Mutating an antibody Fv against 5-formyltetrahydrofolate cyclo-ligase

Target, the Lachnospiraceae enzyme or possibly one domain of it: MRRDRAALTPEVRQTWSNTIFKKVISHPLYRHAGEIYCYVSFGEEVSTGGLISYSLKMGKKVAVPKIIVNNGTKMKMEFYYIDSMEELQEGYYGIMEPPAKIKACGKDVLVIMPGVAFDIQCNRIGYGKGFYDSYLSVHPDYRRIALAYGMQCLKSIPAGGHDIRPEIIITEEENYIC

Starting Fv: VH: QVQLQESGPGLVKPSETLSLTCTVSGGSISSGNAFWGWIRQPPGKGLEWIGSIYYSGRANYNPSLKSRVTISVDTSKNQFSLKMNSMTAADTAVYYCARSTPAGISGYGGRDIIGFDYWGQGTLVTVSS VL: QSALTQPPSVSGAPGQRVAISCTGSSANIGEDVPVHWYQQLPRTAPKLLIYGDNNRPSGVPDRFSGSQSGTSASLVITGLQPEDEADYFCQSYDVIQYRHVFGTGTKVTVL

In silico complex, binder last:
Amino acid sequence: MRRDRAALTPEVRQTWSNTIFKKVISHPLYRHAGEIYCYVSFGEEVSTGGLISYSLKMGKKVAVPKIIVNNGTKMKMEFYYIDSMEELQEGYYGIMEPPAKIKACGKDVLVIMPGVAFDIQCNRIGYGKGFYDSYLSVHPDYRRIALAYGMQCLKSIPAGGHDIRPEIIITEEENYIC
Amino acid sequence: QVQLQESGPGLVKPSETLSLTCTVSGGSISSGNAFWGWIRQPPGKGLEWIGSIYYSGRANYNPSLKSRVTISVDTSKNQFSLKMNSMTAADTAVYYCARSTPAGISGYGGRDIIGFDYWGQGTLVTVSS
Amino acid sequence: QSALTQPPSVSGAPGQRVAISCTGSSANIGEDVPVHWYQQLPRTAPKLLIYGDNNRPSGVPDRFSGSQSGTSASLVITGLQPEDEADYFCQSYDVIQYRHVFGTGTKVTVL
């Protein structure tokens, strides 16, 4: 999976990410949300810079994730509000992170999740430590959209994954209602 | 198959600047799927990370070396480079370029970070008059 | 800054089990920070041997395994072979200083 995404050129990745962006901003979950909590894309991920910038321009509150180190190497993901992409700083493993100014905790929240691999039943392989699963487990009222490229869809993913499921997976091709 | 090859002078005089280039083949820096790093090893000693660069030109550095190190990238040549100012005898080492491919980094999946999976052969840099 | 601490050397006969410890601090070895291991044969570049505590890249024999507990990690070689004679380095990430940190290295000698 990671190798296949890594084979995409920046140009193709940008084109497909633009298609996904247009689908997201047209979706009722996005249009009804007052607050957008969105990952800051890196590497092979669906690009989110445009979505973040557009959401800010449209007057939505936007928050992005930061890793909080509490006790030794024990870590937790939190979202912090930003006013612009220019506020981001290098943080955990070189990921661009917000300054820890205002922790986000809103009511009409849509969370934009990164995806790795999924199947048509929206089973998915999550990223390592389950930071999104842990975060969302204490925010059951937050709405959830996952972004992925169509090539990340597999025929089946083994049962027994207990990751929090998105409500919809949006790709440059099909959308997958969960 | 990704391959990395260091090039540059093997001898540098004290107080001068080291300049090394890493040429990448079998893969593309501009794909945006990796960090491209420099790591050194003094003879008979351990490894020290110098810094890494993303294809966008965004670099991060070992704090102990940051004041005298610059890493740059030229995606059109599929190369990235190291400059290290004010060389001393303590900087004599084998210098490696290497690739790190973190998966799930925006999802903060530390277990999916692979470390440095491809290395160049290394080039010995001696600092001597 | 501190390197991760490893024993300078370990040895074993062919077929035996050896273990290499890697001791860090609360800033660089722990629950959410993976430890990687590299094998370095004489006069060659390091080669990734174990990543993410206990994952083997393609081509690495299953006699190599890793584990992590507290602020320490361990590389275990079972069924020791003559070709395993090399230097072994652990590596992690310091979450306070935002830098990659390597261990001091362990020479494995096959008797």

The site includes a helical edge around Ala6 and Arg13, a loop with Phe42, Glu44 and Glu45, and a largely hydrophobic stretch formed by Ile67, Met75, Met77, Tyr92, Tyr93, Ile95 and Phe131. Antibody residues are marked VH or VL and numbered sequentially along each chain; unmarked residues are the target's. All structures and outcomes here are computed, and none has been checked by experiment. Each trial modifies the baseline, the best design so far.

Trial 1 combines VH S30T, VL V33I and VL Y98R. VH Ser30 grazes Pro10, VL Val33 rests on Thr73, and VL Tyr98 lies against Gly91. The result is a large predicted loss, with no reliable pose. Trading a ring for a flexible cation at Gly91 may be costly, but the mutations cannot be separated.

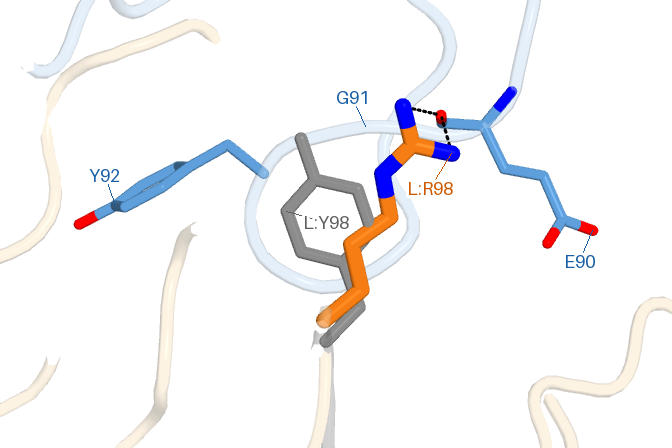
VL Y98R near Glu90, Gly91 and Tyr92, with the old side chain gray, the new one orange and target residues blue. Only one of the repeated predictions is pictured each time, with dashes for its possible hydrogen bonds; the text counts only contacts that most of the models share.

Trial 2 tries VH S30T with VH Y54R and VH R58I. Besides the light touch of VH Ser30 on Pro10, VH Tyr54 packs against Phe42 and hydrogen-bonds to the Gly43 backbone, while VH Arg58 contacts Met96, pairs with Glu90 and bonds to the Gly94 backbone. The variant comes out far behind in the prediction and cannot be placed confidently. Removing an aromatic contact and neighbouring polar anchors together may be too much.

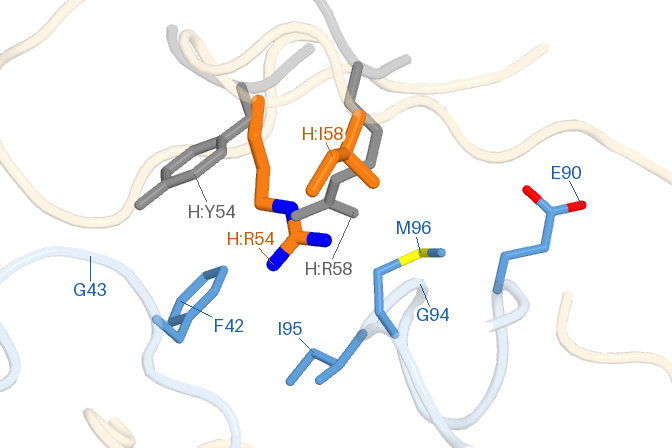
VH R58I and VH Y54R with Phe42, Gly43, Glu90, Gly94 and Met96.

Trial 3 brings VH A103D, VH S106G and VL D32F. VH Ala103 touches Arg2; VH Ser106 contacts Tyr39 and hydrogen-bonds to Glu45 and the Val40 backbone; VL Asp32 lies against Met75 and Lys129, bonding to the Met75 backbone. The modelled interaction gets stronger, and this becomes the baseline. VH Asp103 forms salt bridges with Arg2 and Arg5 and a hydrogen bond to Tyr127, though it sits near the like-charged Glu44. VH Gly106 makes only glancing contact. VL Phe32 settles among Ile67, Met75, Lys76, Met77, Tyr92 and Phe131, a mostly greasy patch that plausibly suits a ring better than a carboxylate. The credit remains shared.

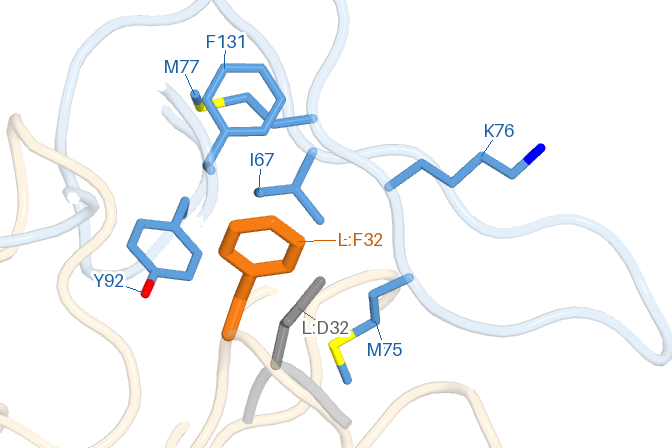
VL D32F among Ile67, Met75, Met77, Tyr92 and Phe131, with the old binder laid onto the new pose.

Trial 4 pairs VH D103N with VL I96F. VH Asp103 holds those links to Arg2, Arg5 and Tyr127, and VL Ile96 leans on Val69. This design is expected to be a much weaker binder. The pose shifts and VH Asn103 only brushes Glu44, while VL Phe96 still reaches Val69. The missing charge is a likely cause, although the bulkier VL residue could also displace the Fv.

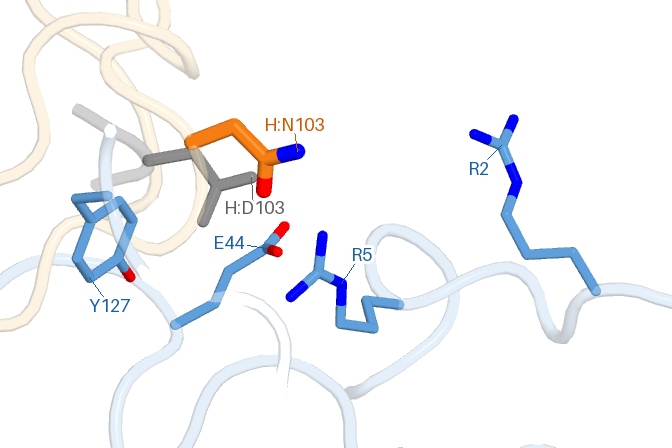
VH D103N beside Arg2, Arg5, Glu44 and Tyr127.

In trial 5 the mutations are VH Y54L and VH N60T. VH Tyr54 sits on Phe42, and VH Asn60 is just within reach of Glu90 and Gly94. The prediction is a loss. VH Leu54 keeps the Phe42 contact and VH Thr60 meets Glu90, but VH Asp103 lets go of Arg5 and its bond to Tyr127. Leucine may support the pose less well than a flat ring does.

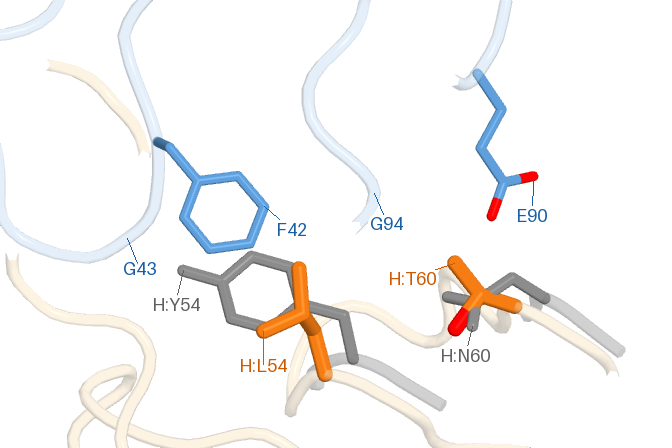
VH Y54L and VH N60T with Phe42, Gly43, Glu90 and Gly94.

Trial 6 makes VH S31I and VH R58Y. The backbone of VH Ser31 hydrogen-bonds to Arg13, and VH Arg58 now touches Phe42 and Met96 while bonding to the Gly94 backbone. The pair comes out ahead in the prediction and is carried forward. VH Tyr58 keeps the Gly94 bond and covers Phe42, Glu90 and Gly94, so a rigid ring with a polar tip may fit better here. VH Ile31 hardly reaches Ala6, but neighbouring VH Gly32 gains backbone bonds to Ala6 and Glu44, so either mutation could be responsible.

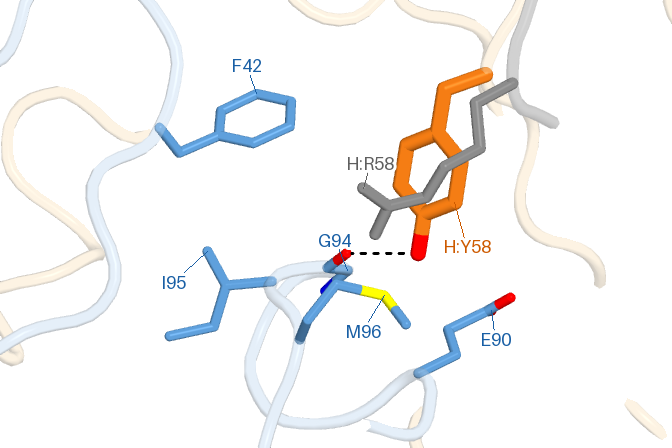
VH R58Y with Phe42, Glu90, Gly94, Ile95 and Met96.

Trial 7 tests VL S26T alone. VL Ser26 hydrogen-bonds to the Gly72 backbone and rests against Thr73. The modelled interaction gets weaker. VL Thr26 loses that bond and scarcely meets Thr73, and the contacts of VL Val95 with Ile67 and VL Tyr98 with Lys66 also go. The added methyl probably keeps the hydroxyl from approaching this turn.

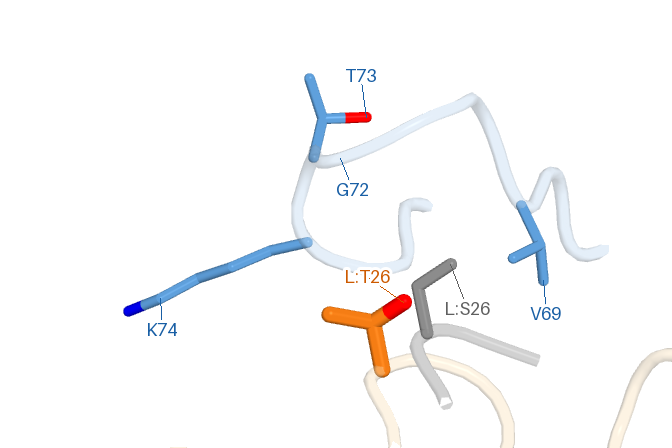
VL S26T beside Val69, Gly72, Thr73 and Lys74.

Trial 8 is VL Y93F. VL Tyr93 packs against the target's Tyr92 and Tyr93 and hydrogen-bonds to the backbone at Gly91 and Tyr93. A large predicted loss follows, and no dependable pose remains. Since only the hydroxyl is removed, its backbone bonds very likely help fix the Fv in place.

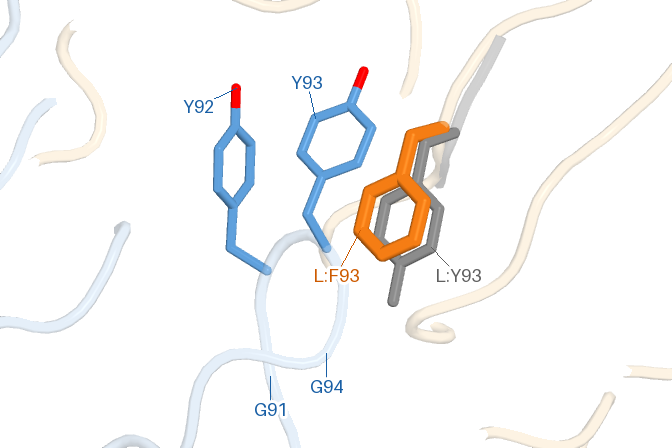
VL Y93F against the target's Gly91, Tyr92, Tyr93 and Gly94.

Trial 9 combines VH I114W with VL Y93L. VH Ile114 has no consistent target contact, while VL Tyr93 makes the interactions just described. The variant falls far behind in the prediction, again without a convincing pose. Leucine lacks both hydroxyl and ring, which could suffice as an explanation and leaves the tryptophan's effect unknown.

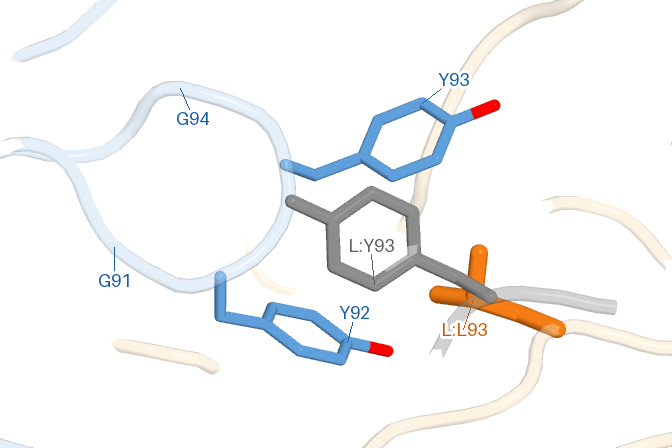
VL Y93L with the target's segment from Gly91 to Gly94.

Trial 10 introduces VH G32A and VL I29P. VH Gly32 bonds backbone to backbone with Ala6 and Glu44, and VL Ile29 skims Met75. The expected result is a much weaker binder whose placement is uncertain. A methyl may crowd the glycine's close approach, or proline may distort CDR-L1.

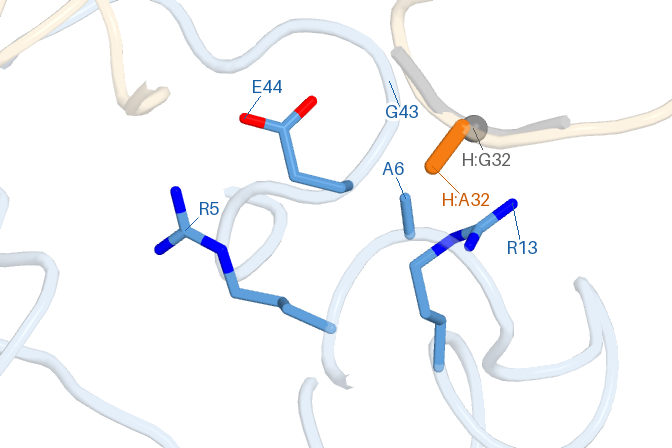
VH G32A near Ala6, Arg13, Gly43 and Glu44, with the variant laid onto the earlier pose.

Trial 11 uses VH Y54R and VL I96L. VH Tyr54 covers Phe42 and Gly43, and VL Ile96 contacts Val69. The modelled interaction gets much weaker, with no trustworthy pose. Every replacement of VH Tyr54 has accompanied a predicted loss, suggesting that Phe42 prefers an aromatic partner, though none was tested alone and the same pattern holds for VL Ile96.

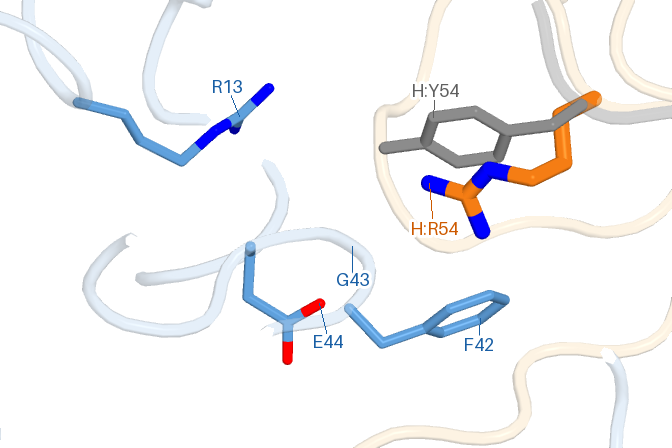
VH Y54R with Arg13, Phe42, Gly43 and Glu44.

Trial 12 changes one residue, VH P102M. By now VH Pro102 has no stable contact with the target. This is a predicted gain and gives the new baseline. VH Met102 reaches the target's Tyr93, as does VL Val33, although VH Gly32 gives up its Glu44 bond. A long, flexible nonpolar side chain probably helps enclose that ring, and removing proline may also relax CDR-H3.

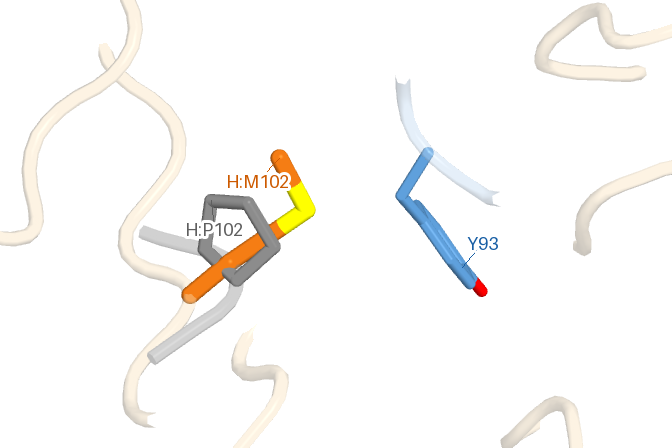
VH P102M next to the target's Tyr93.

Trial 13 makes VH I105W, VL E31L and VL F32W. VH Ile105 sits among Phe42, Tyr93 and Ile95, its backbone bonded to Glu45; VL Glu31 touches Phe131; VL Phe32 occupies the patch around Met75 and Met77. The design comes out far behind in the prediction. VH Trp105 keeps the packing but loses the Glu45 bond, VL Leu31 lies along Val69 and Thr73 to Met75, and VL Trp32 leaves the patch, holding only a backbone bond to Lys129. The tryptophans may be too large, or the leucine may pull CDR-L1 aside.

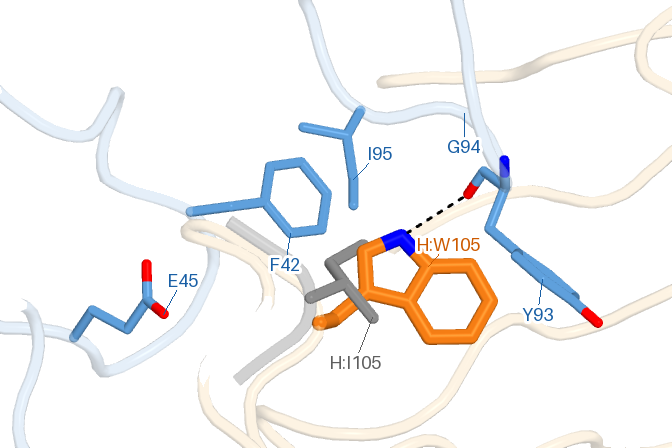
VH I105W with Phe42, Glu45, Tyr93, Gly94 and Ile95.

Trial 14 applies VH R111Y, VL F32N and VL Y93W. VH Arg111 has no lasting target contact, VL Phe32 fills its hydrophobic patch, and VL Tyr93 grips the segment from Gly91 to Tyr93. A weaker binder is expected. VH Tyr111 picks up Arg5 and bonds to the backbone of Gly115 and Val116. However, VL Asn32 retains only Phe131 and its backbone bond to Tyr92, and VL Trp93 keeps the aromatic packing without the hydrogen bonds. Those losses apparently outweigh the new contacts.

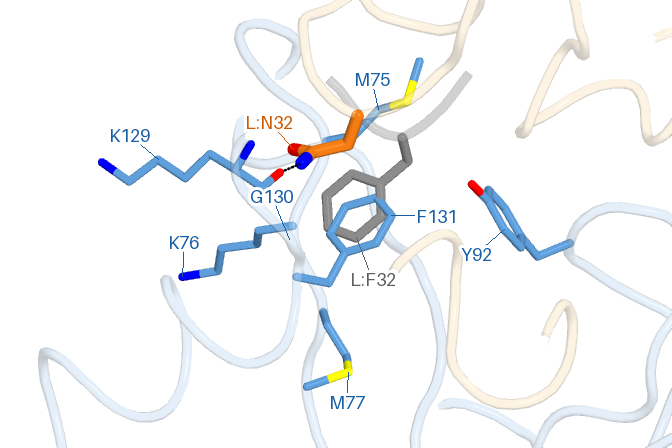
VL F32N with Met75, Met77, Tyr92, Lys129 and Phe131.

Trial 15 restores starting residues through VH Y58R, VH G106S and VL F32D. VH Tyr58 lies on Phe42 and Gly94, the VH Gly106 backbone bonds to Glu45, and VL Phe32 is in its patch. The predicted loss is large. VH Arg58 regains its Glu90 salt bridge, VH Ser106 bonds to Val40 and Glu45, and VL Asp32 returns to Met75 and Lys129, while contacts with Ala6 disappear. The recovered polar interactions seem not to repay the lost aromatic packing.

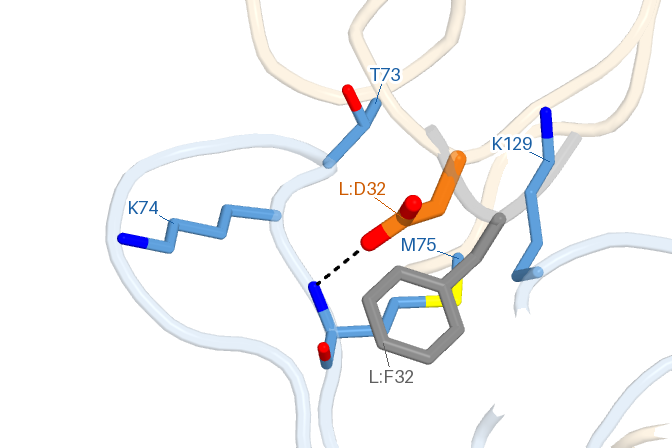
VL F32D near Thr73, Lys74, Met75 and Lys129, with the old binder laid onto the new pose.

The best design overall is that of trial 12, carrying VH S31I, R58Y, P102M, A103D and S106G with VL D32F. It has a confidently modelled interface and is expected to be a far stronger binder than the start.

Its sequence: VH: QVQLQESGPGLVKPSETLSLTCTVSGGSISIGNAFWGWIRQPPGKGLEWIGSIYYSGYANYNPSLKSRVTISVDTSKNQFSLKMNSMTAADTAVYYCARSTMDGIGGYGGRDIIGFDYWGQGTLVTVSS VL: QSALTQPPSVSGAPGQRVAISCTGSSANIGEFVPVHWYQQLPRTAPKLLIYGDNNRPSGVPDRFSGSQSGTSASLVITGLQPEDEADYFCQSYDVIQYRHVFGTGTKVTVL

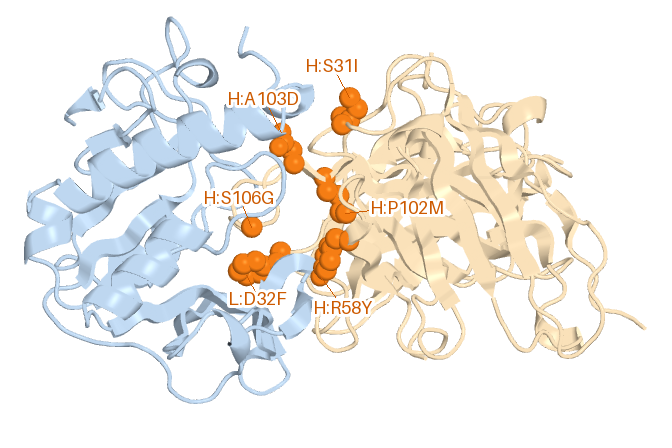
The final complex, target pale blue and binder pale orange, with side chains that differ from the start as orange spheres.

The predictions favor nonpolar packing held in register by hydrogen bonds to the target's backbone. The clearest evidence, from single mutations, supports tyrosine with its hydroxyl at VL 93, a small serine at VL 26, and methionine at VH 102 against the target's Tyr93. Combined mutations point to phenylalanine at VL 32, tyrosines at VH 54 and 58 around Phe42, isoleucine at VH 105, and glycines at VH 32 and 106 where the backbones come close. Aspartate at VH 103 is less certain, since the final model shows it near Asp4 and Glu44 without its earlier salt bridges. VH Tyr108, never varied, also lies deep in the interface against Ile67, Met77, Tyr92 and Ile95.

The models argue against small polar residues at VL 32, arginine in place of the interface tyrosines, and extra bulk where the fit is already close, whether tryptophan at VL 32 or VH 105 or just a methyl at VL 26.